# Fitting a minibinder to a phage tail protein

The surface this binder covered was a largely hydrophobic stretch of helix, with a neighboring patch of strands and loops edged by charged side chains. It belonged to a phage tail protein from Actinomycetes, possibly a single domain of it.

Target sequence: MPILQPTTTTVASFAIVIDGHEIASFSDLGGIVSEIEPVAYLEGGGGGPIQLPGKVKPPQVVLRKGRTGGAELWAWHESARMGQMAVARRSCTLAMYDDRGNRVASYELEHAWPSKIEVSAVRSGPSEVLYDSVTLVCENLQRITV

Starting minibinder, 63 residues: SGEYRRLIRRLIRRLKEAIRNGESSYTIWLLKLILILAIAAYKNGEGEKVEEWIEEVLDDLVQ

Predicted starting complex, target first:
Amino acid sequence: MPILQPTTTTVASFAIVIDGHEIASFSDLGGIVSEIEPVAYLEGGGGGPIQLPGKVKPPQVVLRKGRTGGAELWAWHESARMGQMAVARRSCTLAMYDDRGNRVASYELEHAWPSKIEVSAVRSGPSEVLYDSVTLVCENLQRITV
Amino acid sequence: SGEYRRLIRRLIRRLKEAIRNGESSYTIWLLKLILILAIAAYKNGEGEKVEEWIEEVLDDLVQ
Repeated sequence: MPILQPTTTTVASFAIVIDGHEIASFSDLGGIVSEIEPVAYLEGGGGGPIQLPGKVKPPQVVLRKGRTGGAELWAWHESARMGQMAVARRSCTLAMYDDRGNRVASYELEHAWPSKIEVSAVRSGPSEVLYDSVTLVCENLQRITV
Repeated sequence: SGEYRRLIRRLIRRLKEAIRNGESSYTIWLLKLILILAIAAYKNGEGEKVEEWIEEVLDDLVQ
């Protein structure tokens, strides 16, 4: 008989991981948005408009209450701001960890880059940079359960 | 201003070495990011138009 593990594992933290390197960690996932814009189409014969799938918007991931000890996230954002998209478009993993540090799930983000960074003006200490939120956009997003 | 130009040239040399030696994709990506930051600092420190040699450097990052 297989051991039935209850799904009581909770997600305690999130990290952006590139090639096995954690570049930032977060305590909240603010949301994942995947959207297809509808396009109105009129059929012949005078019927009303029909909504069909139109342009697929790039998925977005919002991460909140972030920390980093290095400049990688800022440099990554800066590369996109400078229009260096061959460097800026980088696949990454959004890893989810339980309270014991075990990875319990992940999202693979294809050609992601941080489109928005919000930094708290309240913290000015000599330690880590605290991010209120970071928004990642990507070309594709796929959930992988461990 | 000459210090940024020298720094950028050193970073390009290091990046070319990393690629030639087959260093990790992560290391190469970080070197590209550091180079981009150095170029951004050069632009801010000069306060002028982007020099043509800088655009050639940025184009080389794609190669």

The binder's second helix made most of the initial contacts. Its Y26 and W29 lay around target I18, while its L33, I36, L37 and A40 followed the target from A75 to V87. Every structure and outcome here was computed, with the modeled interface as the basis for judgment, and nothing was measured.

## I36->V + W53->K

Against the starting design, I36->V + W53->K was predicted to give a better binder. In the second helix, the smaller valine kept target Q84 and V87 but released S79 and M82. In the third, lysine lay against target W74, whereas the tryptophan had found no steady partner. The pose shifted, bringing binder L37 onto target M82, V50 onto W74 and E56 onto A71. That broader footprint may explain the gain, though neither mutation was tested alone. This became the running best.

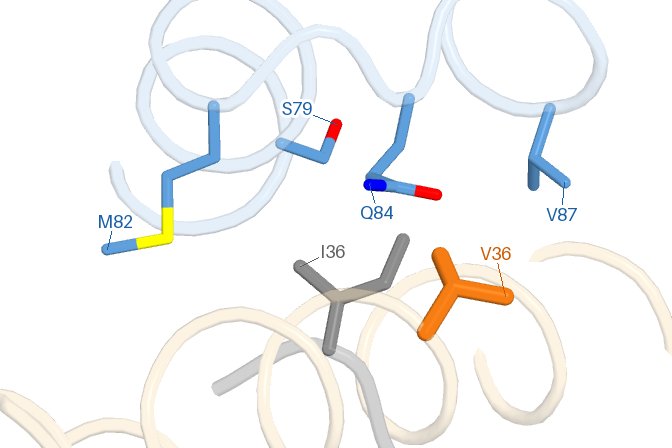
I36->V beside target S79, M82, Q84 and V87, with the old side chain in gray, the new in orange and target residues in blue. Dashes in these pictures mark polar contacts in a single prediction; the description keeps to bonds found in a majority of the models.

## L33->I + V36->Y

Variant L33->I + V36->Y behaved in the model much like the running best, which stayed in place. Isoleucine kept target A75, S79 and V87 but lost W76, and binder D60 picked up target E72. Tyrosine reached only the partners valine already had, Q84 and V87, so its ring seemed to add little.

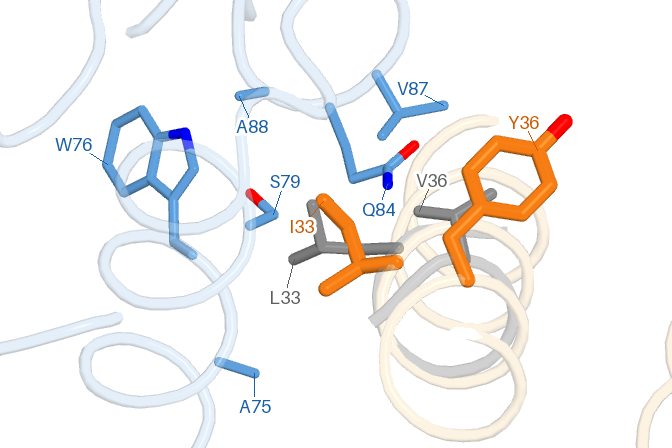
L33->I + V36->Y with target A75, W76, S79, Q84, V87 and A88.

## L30->M

Modeling L30->M appeared to leave binding unaffected, and it was not kept. Both side chains rested against target E72, suggesting that either greasy chain could cover the glutamate's carbon stem.

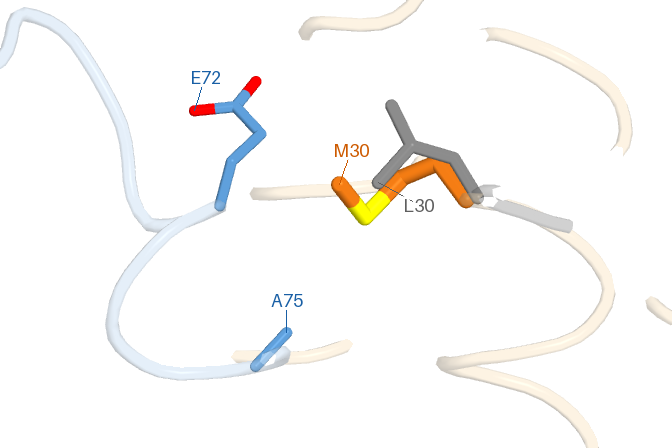
L30->M with target E72 and A75.

## S25->D + W29->V

S25->D + W29->V was predicted to leave a far poorer binder, with no reliable placement on the target. Binder W29 had nestled against target I18, W76 and R90 and hydrogen-bonded to the V87 backbone. Valine has neither that reach nor a side-chain donor. Aspartate also put a negative charge where serine had grazed target D19 and R90, so either mutation could have contributed.

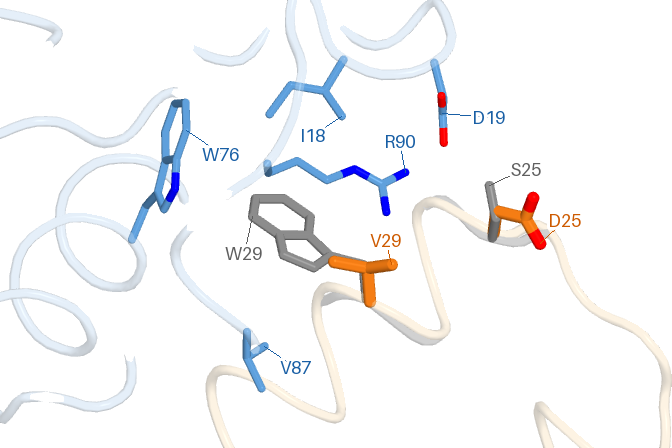
S25->D + W29->V laid onto the earlier pose, with target I18, D19, W76, V87 and R90.

## S25->T + I54->M

Variant S25->T + I54->M came out as a weaker binder in the prediction, even though threonine hydrogen-bonded to target D19 and R90. In the third helix, methionine lost isoleucine's faint touch on target W74. Binder V36, V50 and E56 also let go of target V87, W74 and A71, respectively, which may have outweighed the new bonds.

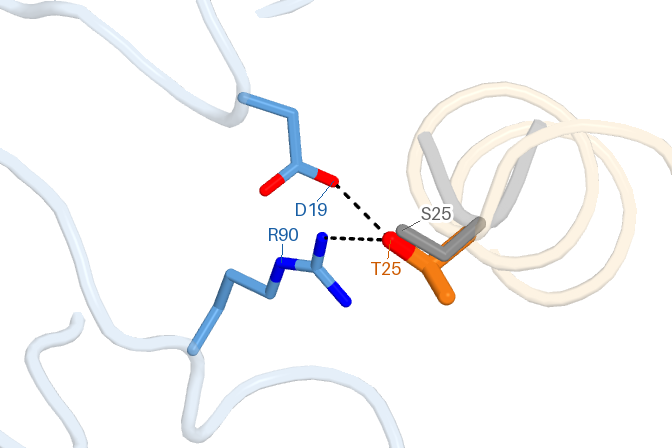
S25->T with target D19 and R90.

## Y26->F + W29->F

Y26->F + W29->F appeared to impair modeled binding. Binder F26 retained target I18, H21, I23 and the backbone hydrogen bond to D19, but no longer packed against D19. F29 kept I18 and R90 while losing W76 and, lacking an indole NH, the bond to V87. Binder L37 also left target A75, and E56 left A71. Aromatic rings alone were apparently insufficient for this pair.

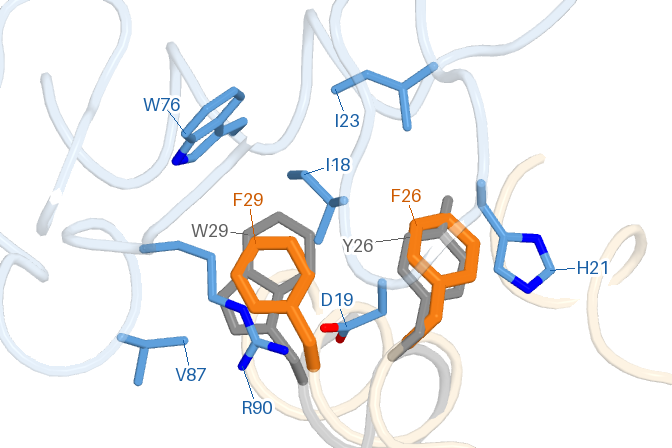
Y26->F + W29->F with target I18, D19, H21, I23, W76, V87 and R90.

## V36->P + D60->E

V36->P + D60->E was predicted to leave binding about the same, and was not carried forward. Proline, usually awkward in a helix, kept target Q84 but lost V87. In the third helix, the longer glutamate reached target E72 yet still put like charges together. Binder I54 settled against target W74, so small gains and losses may have canceled.

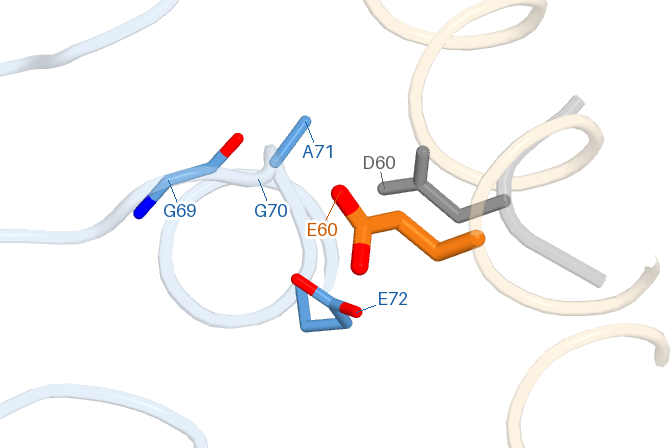
D60->E with target G69, G70, A71 and E72.

## Y26->H + K53->M

Variant Y26->H + K53->M behaved as a severely compromised binder in the model. Histidine held only target H21, giving up I18, I23 and D19, including the backbone hydrogen bond. Methionine kept target W74 and added A75. The contacts therefore pointed to the smaller, more polar ring at binder position 26 as the likelier cause.

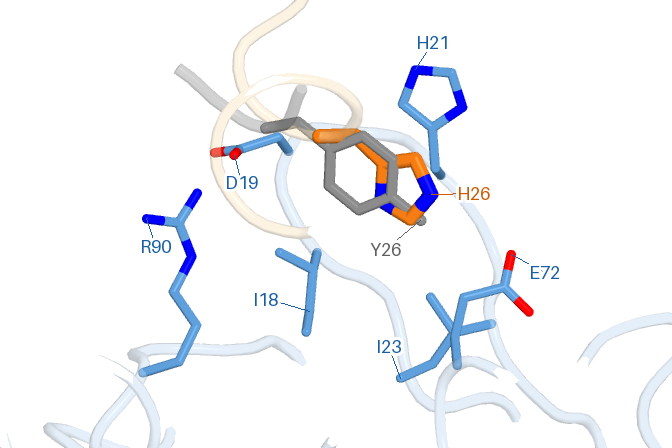
Y26->H with target I18, D19, H21, I23, E72 and R90.

## I54->W

I54->W appeared to weaken predicted binding. The tryptophan found no steady target contact, while binder V50 and K53 both lost target W74, and V36 lost V87. As with methionine here, replacing isoleucine may have disturbed how the third helix sat.

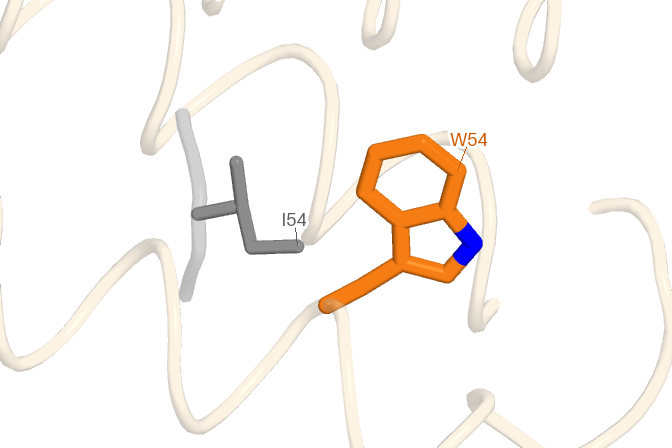
I54->W with the old binder laid onto the new pose and no target residue close enough to draw.

## V36->F

Against the running best, V36->F was predicted to make no real difference and was set aside. Phenylalanine met the same target residues as valine, Q84 and V87. This echoed the tyrosine variant and suggested room for bulk but little reward for it.

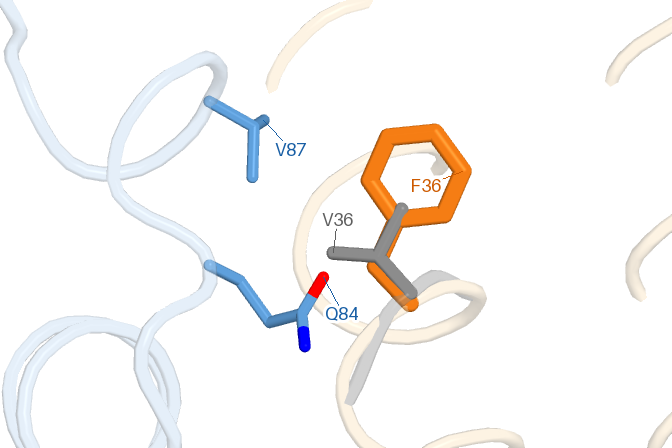
V36->F with target Q84 and V87.

## Y26->N + L37->H

Variant Y26->N + L37->H fared far worse in the model and had no trustworthy pose. Asparagine removed the ring covering target I18, H21 and I23. Histidine replaced a leucine lying against target W74, A75, E78 and M82. Making both spots more polar probably cost hydrophobic packing, though their shares could not be separated.

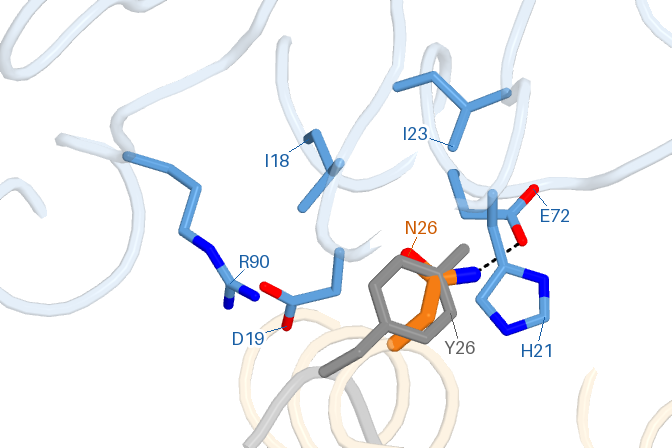
Y26->N with target I18, D19, H21, I23, E72 and R90.

## A40->S + K53->I

A40->S + K53->I appeared to reduce computed binding. Serine kept target M82 and added a hydrogen bond to Q84, while isoleucine touched target W74 and A75. However, binder L37 and V50 both lost W74. Local gains seemed to come at the expense of packing around that ring.

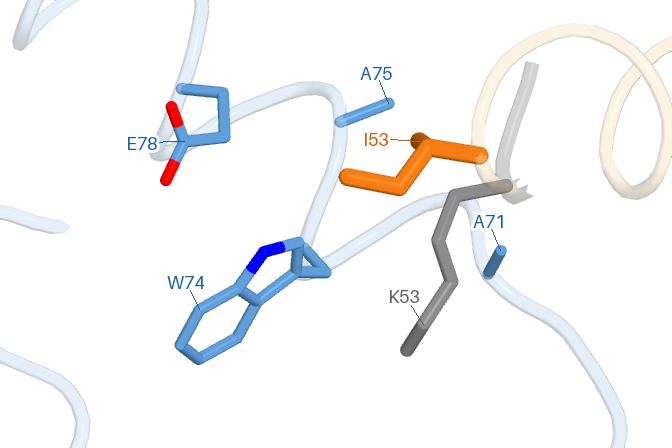
K53->I with target A71, W74, A75 and E78.

## Y26->I + K32->L

Y26->I + K32->L was predicted to yield a much poorer binder, whose position on the target was uncertain. Isoleucine is hydrophobic but lacks the flat face that tyrosine spread across target I18, H21 and I23. Leucine also replaced a second-helix lysine that had leaned on target V87, so the loss could not be assigned to one position.

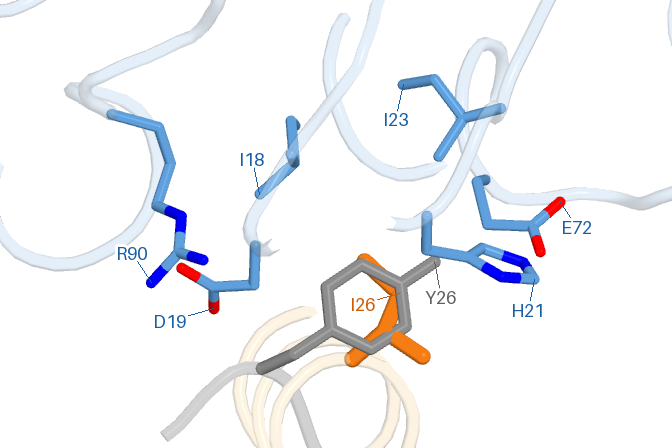
Y26->I with target I18, D19, H21, I23, E72 and R90.

## L37->I

Variant L37->I behaved as an improved binder in the model and became the running best. Isoleucine kept target W74, A75, E78 and M82 and added S79, although binder V36 lost target V87. The two side chains are isomers, so branching closer to the backbone probably gave a snugger fit against the target helix.

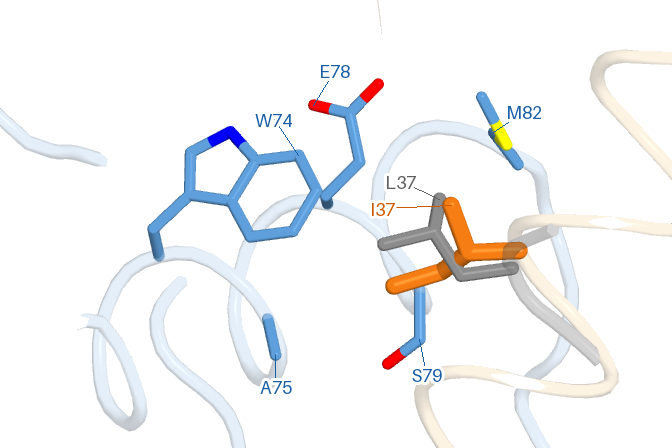
L37->I with target W74, A75, E78, S79 and M82.

## A40->N + E51->K

A40->N + E51->K appeared to enhance predicted binding, and both were carried forward. Asparagine touched target M82 just as alanine had, and third-helix position 51 had no steady target contact before or after its charge reversal. The contacts did not explain this gain.

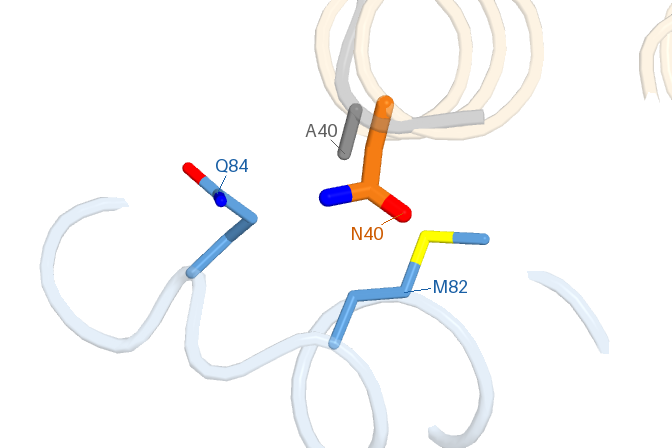
A40->N with target M82 and Q84.

## L30->A + L33->F

L30->A + L33->F was predicted to leave a far worse binder with no dependable pose. Alanine shortened the side chain resting on target E72, while phenylalanine put a rigid ring where leucine had fitted among target A75, W76 and V87. Lost packing, crowding or both could have been responsible.

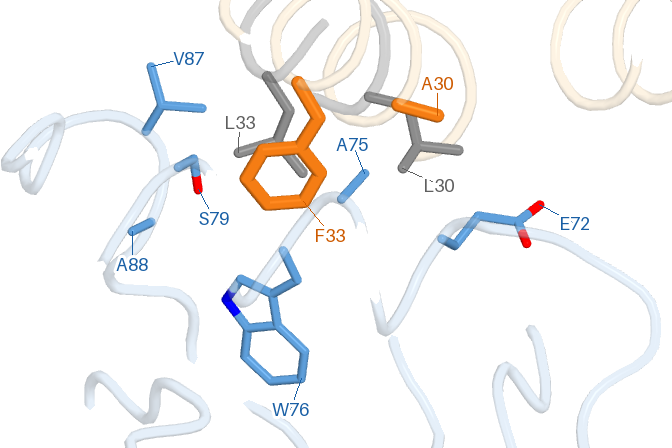
L30->A + L33->F with target E72, A75, W76, S79, V87 and A88.

## I34->V + A41->R

Variant I34->V + A41->R came out as a poorer binder in the model. Valine, like isoleucine, only brushed target A75. Further along the second helix, where alanine had grazed target M82, arginine formed a salt bridge with target E78 but also approached positively charged R81. Binder D60 came against target E72 as well. Like-charge repulsion may have offset the bridge.

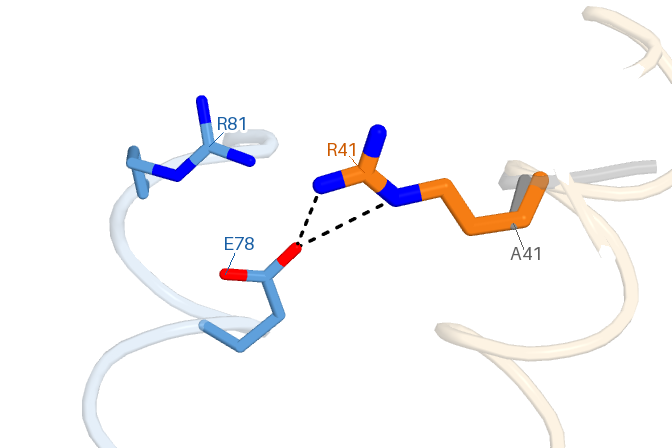
A41->R with target E78 and R81.

## The final design

The overall best combined I36->V, L37->I, A40->N, E51->K and W53->K. It was predicted to bind far better than the starting design, with a confidently modeled interface.

Final sequence: SGEYRRLIRRLIRRLKEAIRNGESSYTIWLLKLILVIAINAYKNGEGEKVKEKIEEVLDDLVQ

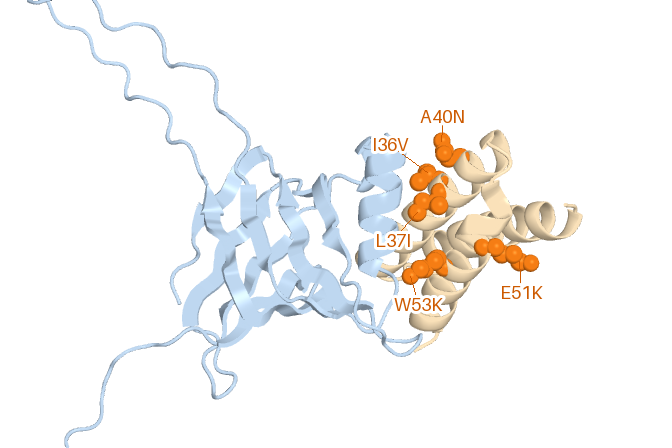
The final complex, with the target in pale blue, the binder in pale orange and side chains that differ from the start as orange spheres.

## What this target wants

The predictions favored large aromatics with polar groups on the strand-and-loop patch: binder Y26 across target I18, D19, H21 and I23, and binder W29 against target I18, W76 and R90, bonded to the V87 backbone. Every variant replacing either fared worse, though each carried two mutations.

Along the target helix, the models favored branched aliphatic side chains: binder L33 against target A75, W76 and V87, and especially isoleucine at 37. They also favored keeping binder V50 and K53 on target W74, with I54 left alone. Binder position 30 accepted leucine or methionine, position 36 tolerated varied shapes, and N40 and K51 were supported only as a pair.

The predictions argued against shrinking the aromatics, putting a ring at 33 while trimming 30, or chasing hydrogen bonds and salt bridges at the cost of lost packing or nearby like charges.